Interviewer: The target is glutamate racemase from Bacillota: MDYRPVGIFDSGMGGLTAVRVLRELLPGEDIAYLGDTARVPYGGRSVAELIEIARSDARFLRARAIKAMLVACGTVSSNCLDEVEKTAGVPVIGVVKPAAAEAAASTKNGRVGVLSTVATTRSGAFVRELKAIDPAIEPVASGSPLLVPLVEAGRSDPADPEVAAAVEECLRDVRAAGVDTLILGCTHFPLLSEAIAAYMGEGVTLIDSGAAGARALAALLEKNSLRSPRRSFGRTACYASGDPVEFARVAELFLRRDMSNTVFKTAVL

The starting nanobody, numbered sequentially along its chain, is: QLQLVESGGGLVQAGGSMRLSCAASRNIEYVIMGWHRQAPGKQRELVAKIFLSITEYADSVKGRFTISRDNTKNTVYLQMNSLKVEDTAVYYCAAEIGIRNRFYWGQGTQVTVSS

The predicted pose of the binder on its target:
């Protein structure tokens, strides 16, 4: 048992979906969350840049005396997880393996889509993991820079024509491939789930990579005897490297307005 | 694809006990598994769910039913004690996968509690 906080980081606000899910699963855990909003988006950066950014993020959370770390960012999970593990000094888990496992359990026709950033798509990490679980799976990947900026600006309404158009552009080929399962390979994308479901059809199961990561983090804590013994609600400290007022405003969307026991702070990276 | 096969249902007298099993065709370690039930003329309702060692129960069964899992067998169990006539229903094993309350269901097993 361990009272230390868990650390969670993402390129921006989307990793707060993982915070929300972890709070539901393990309400006694303290959480230190880093959203690197000053340097978002990550999805267009070189691997070399991502490694330096990921080290910076990991060092920040390590300085908060965390006991374990979730890399909620799909881009870092797919390109830089080894470097985060070397930096963190505690157990680390990313979102690729747990999201792929959930998708493999879901698919009936073996056609699994992956919607992610350009850098995540280029890494091939989701495709490799799906094939490693079941070689009969036919992954269909789409990498796009269009959706993260919309979500970070608080735009997610399926009736918004720009949201609908971006979703169609990102997913046209994936839908045409006849996938029955779609991995949302970025923690921002579940806020677009209504718009994505409207385009893909109700027959397509959407996999939330941040939620899958949060479940895997809970499992990691259990296996390592690191769960908090706290019987009251834990506290969440949300750090942003960019504007903390904007960060707090948008965070309500990701936390489903559950702002209790949550504080917002500035991170200097 | 994930397949769920329930077993262990049948007839039992009120006050008795029964254990249901649900065999999964794939690894369920990171999957929220549960038992739901549907009485005649009623909507399907959650009975219990489990994720790792974390359990949740409907108020109507708390203290009488226990959900458990054996990951080496990919199997989920529901131990039902102090059974009441009101517990009569078809019991379904469920896996929660994806967003928007997506459930993967077994075919169900009948539990009948006689007075």
């Amino acid at each position: 048992m361990d009272y230390r906080p868990v650390g969670i980081f993402d390129s921006g606000m989307g990793g707060l979906t993982a915070v929300r899910v972890l709070r539901e699963l393990l309400p006694g855990e303290d959480i230190a969350y880093l959203g690197d909003t000053a340097r978002v988006p990550y999805g267009g950066r070189s691997v070399a840049e991502l490694i330096e950014i990921a080290r910076s993020d990991a060092r920040f959370l390590r300085a908060r005396a965390i006991k374990a770390m979730l890399v909620a960012c799909g881009t870092v999970s797919s390109n830089c997880l080894d470097e985060v593990e070397k930096t963190a000094g505690v157990p680390v888990i990313g979102v690729v393996k747990p999201a792929a496992a959930e998708a493999a359990a879901s698919t009936k026709n073996g056609r699994v889509g992956v919607l992610s950033t350009v850098a995540t798509t280029r890494s091939g990490a989701f495709v490799r993991e799906l094939k490693a679980i079941d070689p009969a799976i036919e992954p269909v990947a789409s990498g796009s820079p269009l959706l993260v900026p919309l979500v970070e600006a608080g735009r997610s309404d399926p009736a918004d024509p720009e949201v609908a158009a971006a979703v169609e552009e990102c997913l046209r080929d994936v839908r045409a491939a006849g996938v029955d399962t779609l991995i949302l390979g970025c923690t921002h994308f579940p806020l677009l789930s209504e718009a994505i479901a409207a385009y893909m059809g109700e027959g397509v199961t959407l996999i939330d990579s941040g939620a899958a990561g949060a479940r895997a983090l809970a499992a990691l804590l259990e296996k390592n005897s690191l769960r908090s013994p706290r019987r009251s609600f834990g506290r969440t400290a949300c750090y942003a490297s960019g504007d903390p007022v904007e960060f707090a405003r948008v965070a309500e969307l990701f936390l489903r307005r559950d702002m209790s026991n949550t504080v917002f702070k500035t991170a200097v990276l | 694809q994930l397949q769920l096969v329930e077993s262990g249902g049948g007839l039992v007298q009120a006050g008795g006990s029964m254990r249901l099993s649900c065999a999964a065709s794939r690894n369920i370690e990171y999957v929220i598994m549960g038992w739901h039930r549907q009485a005649p003329g009623k909507q399907r309702e959650l009975v219990a769910k489990i994720f790792l060692s974390i359990t949740e129960y409907a108020d109507s069964v708390k203290g009488r039913f226990t959900i458990s899992r054996d990951n080496t067998k990919n199997t989920v169990y529901l131990q039902m004690n102090s059974l009441k006539v009101e517990d009569t229903a078809v019991y379904y094993c469920a896996a929660e996968i994806g967003i928007r309350n997506r459930f993967y269901w077994g075919q169900g097993t009948q539990v009948t509690v006689s007075s």

Designer: Every structure and binding outcome here comes from computation, not experiment.

Interviewer: The first mutant changes the binder's Arg102 to Leu, in CDR3. The arginine hydrogen-bonds to the backbone of target Glu202 and rests against Thr205. What happens?

Designer: It ranks far lower than the starting design, so Arg102 stays. No reliable binding pose emerges. A leucine side chain cannot make that hydrogen bond, which may explain the drop.

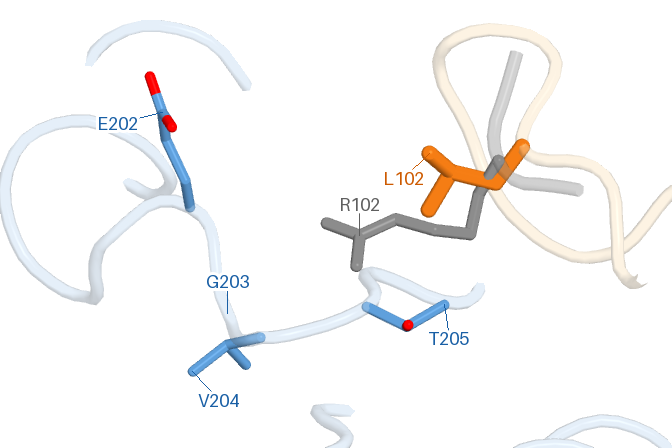
Arg102 to Leu near target Glu202 and Thr205, with the old side chain gray, the new one orange and target residues blue. Only one of the repeated predictions is pictured each time, with dashes for its possible hydrogen bonds; the text follows the consensus of the predictions, so the two can differ.

Interviewer: What about Ile99 to Tyr, also in CDR3? The isoleucine touches target Leu206 and Asp208, and its backbone hydrogen-bonds to that of Leu206.

Designer: That is predicted to impair binding, and Ile99 stays. The mutant's placement is uncertain, but the bulkier ring may prevent the two backbones from pairing.

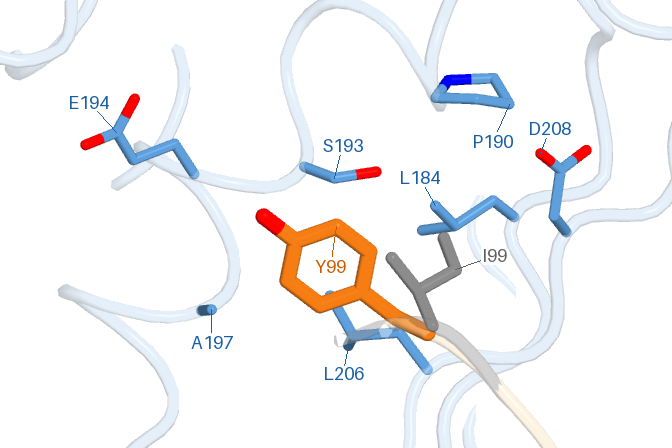
Ile99 to Tyr near target Leu206 and Asp208.

Interviewer: In CDR2, Ile54 lies against target Leu26. How does Ile54 to Arg fare?

Designer: It ranks far lower and is dropped. There is no dependable structure to inspect, though a long, charged side chain plausibly makes a poor partner for a leucine.

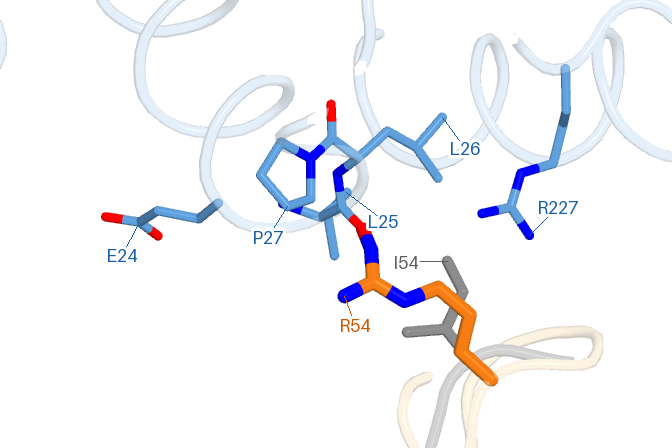
Ile54 to Arg near target Leu25, Leu26 and Arg227.

Interviewer: And Arg100 to Lys? This CDR3 arginine contacts target Ala197.

Designer: The ranking is about level, so the starting design remains the best design so far. Lysine makes no consistent contact with the target, suggesting that the Ala197 contact contributes little.

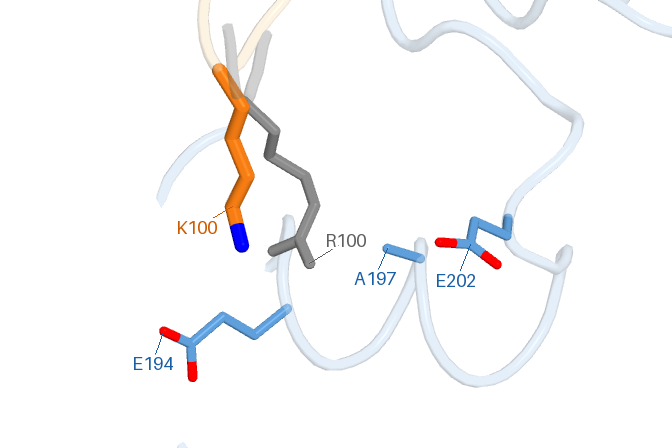
Arg100 to Lys near target Glu194, Ala197 and Glu202.

Interviewer: In CDR1, Tyr30 sits against Ala216 and Ala219 on a target helix. What does Tyr30 to Met do?

Designer: The mutant is predicted to bind worse and is set aside. It cannot be placed with confidence. A slim, flexible chain may cover those small alanines less well than a flat ring.

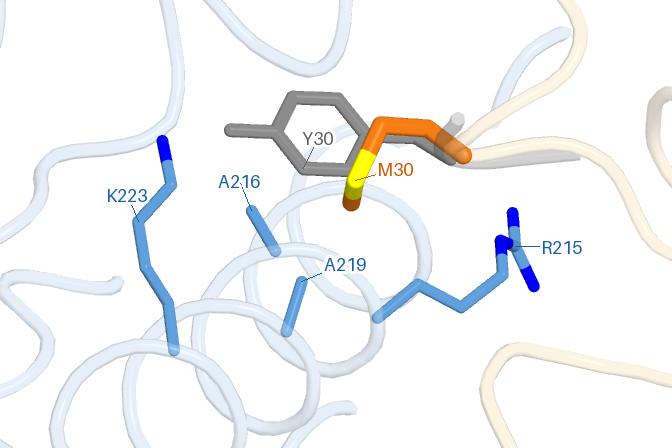
Tyr30 to Met near target Ala216 and Ala219.

Interviewer: What about Tyr30 to Trp, starting from the same two alanine contacts?

Designer: It ranks far higher and becomes the best design so far. Tryptophan keeps target Ala216, gives up Ala219 and reaches Lys97, Pro98 and Ala101 on another helix. It also forms a backbone hydrogen bond with target Arg215, while binder Arg26 gains contact with target Ala104. The larger ring probably helps by bridging nonpolar surfaces on both helices.

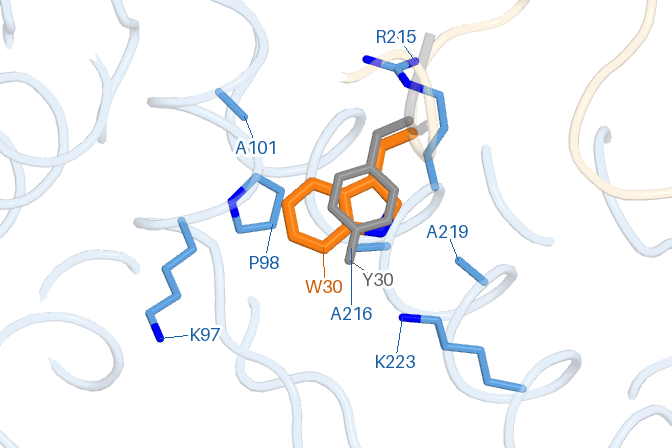
Tyr30 to Trp near target Lys97, Pro98, Ala101 and Ala216.

Interviewer: With Trp30 in place, the next mutation is Ser53 to His, in CDR2. The serine hydrogen-bonds to target Glu222 and Arg227, and its backbone also bonds to Glu222.

Designer: This is predicted to impair binding greatly, so Ser53 stays. Histidine still bonds to both partners and leans on Arg227, but the backbone bond disappears. Binder Leu52 also loses contact with target Glu222, and binder Gly98 loses its backbone bond to target Glu102. The extra bulk may shift how the nanobody sits.

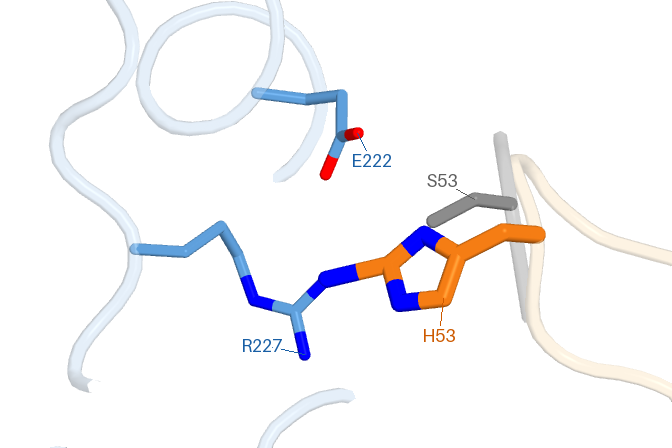
Ser53 to His near target Glu222 and Arg227.

Interviewer: In the same loop, Phe51 touches target Leu25, Arg215 and Ala218. How does Phe51 to Leu compare?

Designer: It ranks lower and is not kept. Leucine retains Leu25 and Arg215 but misses Ala218, and the backbone bond between binder Leu2 and target Ala105 is lost. The aromatic ring likely fills this space better.

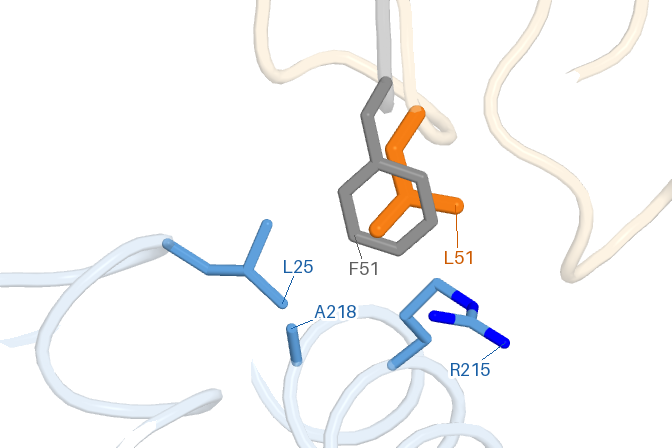
Phe51 to Leu near target Leu25, Arg215 and Ala218.

Interviewer: Its neighbor Leu52 rests on target Ala218, Ala219 and Glu222. What comes of Leu52 to Ser?

Designer: It is predicted to improve binding, so Ser52 joins Trp30 in the best design so far. Serine only grazes Ala219 and Glu222. Elsewhere, binder Arg26, Trp30 and Ile54 gain packing against target Asp134, Ile93 and Leu25, respectively, while Arg26 loses target Ala105 and binder Phe51 loses target Ala218. The serine's own contacts don't explain the gain; perhaps a smaller residue lets the loops settle differently.

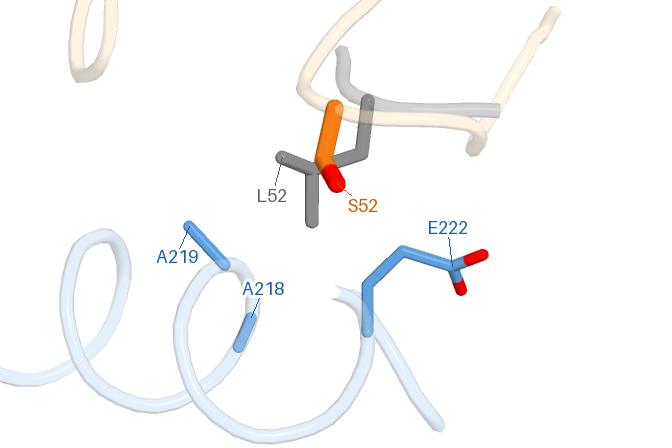
Leu52 to Ser near target Ala218, Ala219 and Glu222.

Interviewer: Binder Arg100 now just brushes target Ala197 and Glu202. What about Arg100 to Asn?

Designer: Predicted binding is essentially unchanged, and arginine stays. Asparagine finds no lasting partner on the target. As with lysine, this suggests a peripheral position.

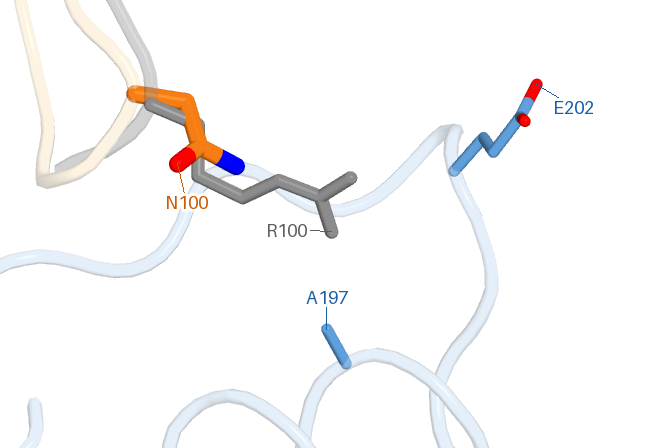
Arg100 to Asn near target Ala197 and Glu202.

Interviewer: Ile97, in CDR3, lies along Glu102, Ala105 and Ser106 of a target helix. How does Ile97 to Val do?

Designer: The mutant ranks lower, so isoleucine is retained. Valine keeps Glu102 and Ser106 but loses Ala105, which binder Val31 now touches. Binder Ser53 also loses its hydrogen bond to target Arg227. Being one carbon smaller, valine probably fits the helix less snugly.

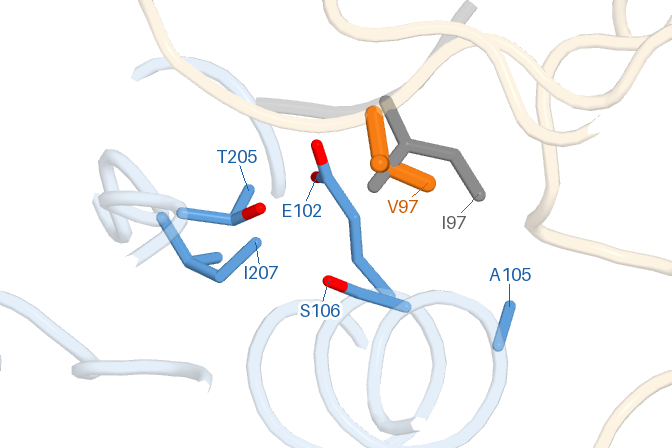
Ile97 to Val near target Glu102, Ala105 and Ser106.

Interviewer: And Trp30 to Val in the binder? The tryptophan currently contacts target Ile93, Lys97, Pro98, Ala101 and Ala216, with a backbone hydrogen bond to Arg215.

Designer: That mutant is predicted to bind far worse and is discarded. Valine touches only target Ala101 and Glu102. Binder Arg100 gains target Ala197, but binder Leu2 and Arg26 lose packing, and Ser53 loses its bond to target Arg227. Valine seems too short to span the two helices.

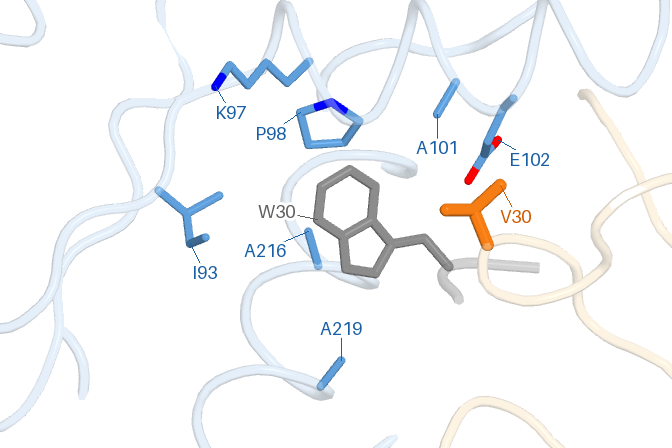
Trp30 to Val near target Pro98, Ala101, Glu102 and Ala216.

Interviewer: Tyr104, in CDR3, hydrogen-bonds to the side chain and backbone of target Ser106 and lies against Ser106 and Lys108. What does Tyr104 to Phe do?

Designer: It ranks higher and is carried forward. Without the hydroxyl, the hydrogen bonds go, and the ring touches only Ser106. Binder Gln1 now bonds to that serine's backbone, and binder Arg26 trades packing against target Asp134 for Ala105. The hydroxyl may be dispensable because Gln1 can take over part of its role.

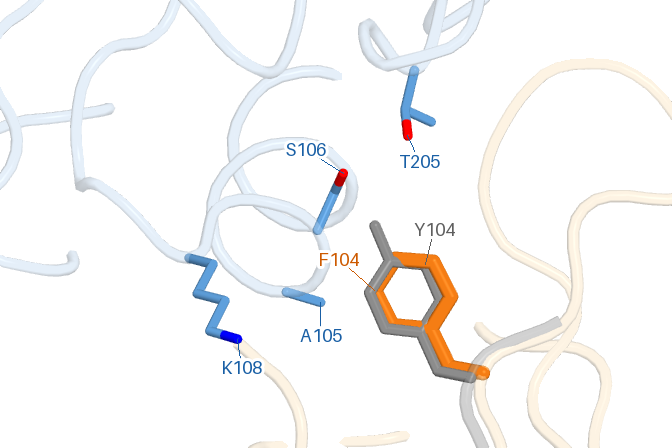
Tyr104 to Phe near target Ala105, Ser106 and Lys108.

Interviewer: In this design, binder Trp30 touches target Lys97, Pro98, Ala101 and Ala216. What happens with Trp30 to Arg?

Designer: It ranks far lower, and tryptophan stays. No trustworthy pose is available, but a positive charge would plausibly be unwelcome on a largely nonpolar patch flanked by target Lys97 and Arg215.

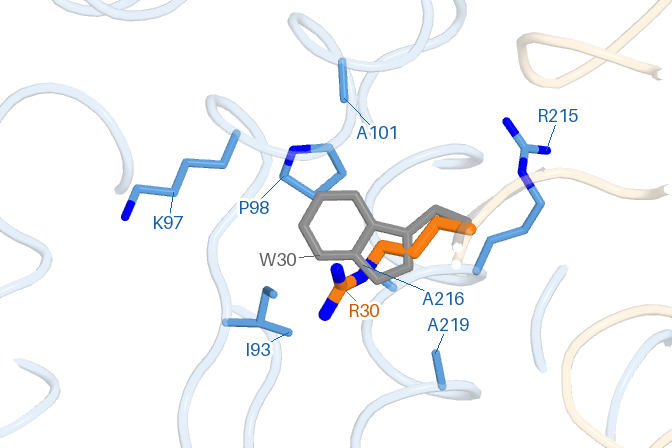
Trp30 to Arg, laid onto the earlier design's pose, near target Lys97, Pro98, Ala101 and Arg215.

Interviewer: Which design is best overall?

Designer: The one combining Tyr30 to Trp, Leu52 to Ser and Tyr104 to Phe. It ranks far higher than the start, and its interface is confidently predicted. Its sequence is: QLQLVESGGGLVQAGGSMRLSCAASRNIEWVIMGWHRQAPGKQRELVAKIFSSITEYADSVKGRFTISRDNTKNTVYLQMNSLKVEDTAVYYCAAEIGIRNRFFWGQGTQVTVSS

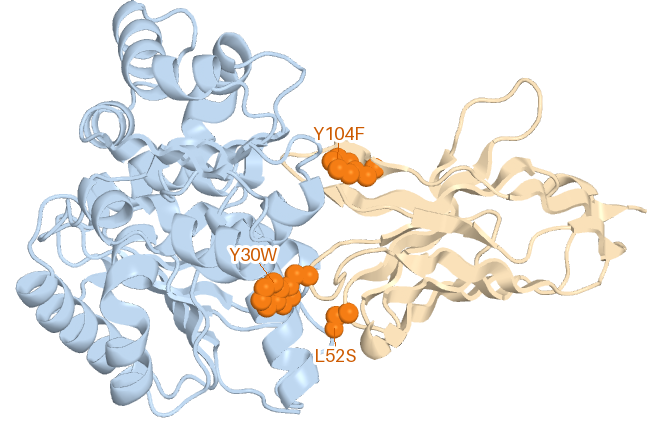
The final complex, with the target pale blue, the binder pale orange and the side chains of Trp30, Ser52 and Phe104 as orange spheres.

Interviewer: So what does this target want from a binder?

Designer: The predictions most clearly favor a large aromatic side chain at binder position 30, spanning the target helices that carry Ala101 and Ala216. Tryptophan does best, while methionine, valine and arginine each rank below the ring they replace.

In CDR2, they favor hydrophobic Phe51 and Ile54 by target Leu25 and Leu26, serine over leucine at 52, and a small hydrogen-bonding Ser53 facing target Glu222 and Arg227. In CDR3, they favor Ile97 against target Ala105 and Ser106, Ile99 pairing backbones with target Leu206, Arg102 reaching the backbone of target Glu202, and phenylalanine over tyrosine at 104. Binder position 100 tolerates lysine or asparagine.

The binder changes they argue against are smaller side chains at 51 or 97, bulky rings at 53 or 99, a positive charge at 30 or 54, and a nonpolar replacement at 102, though most of these rest on a single mutant.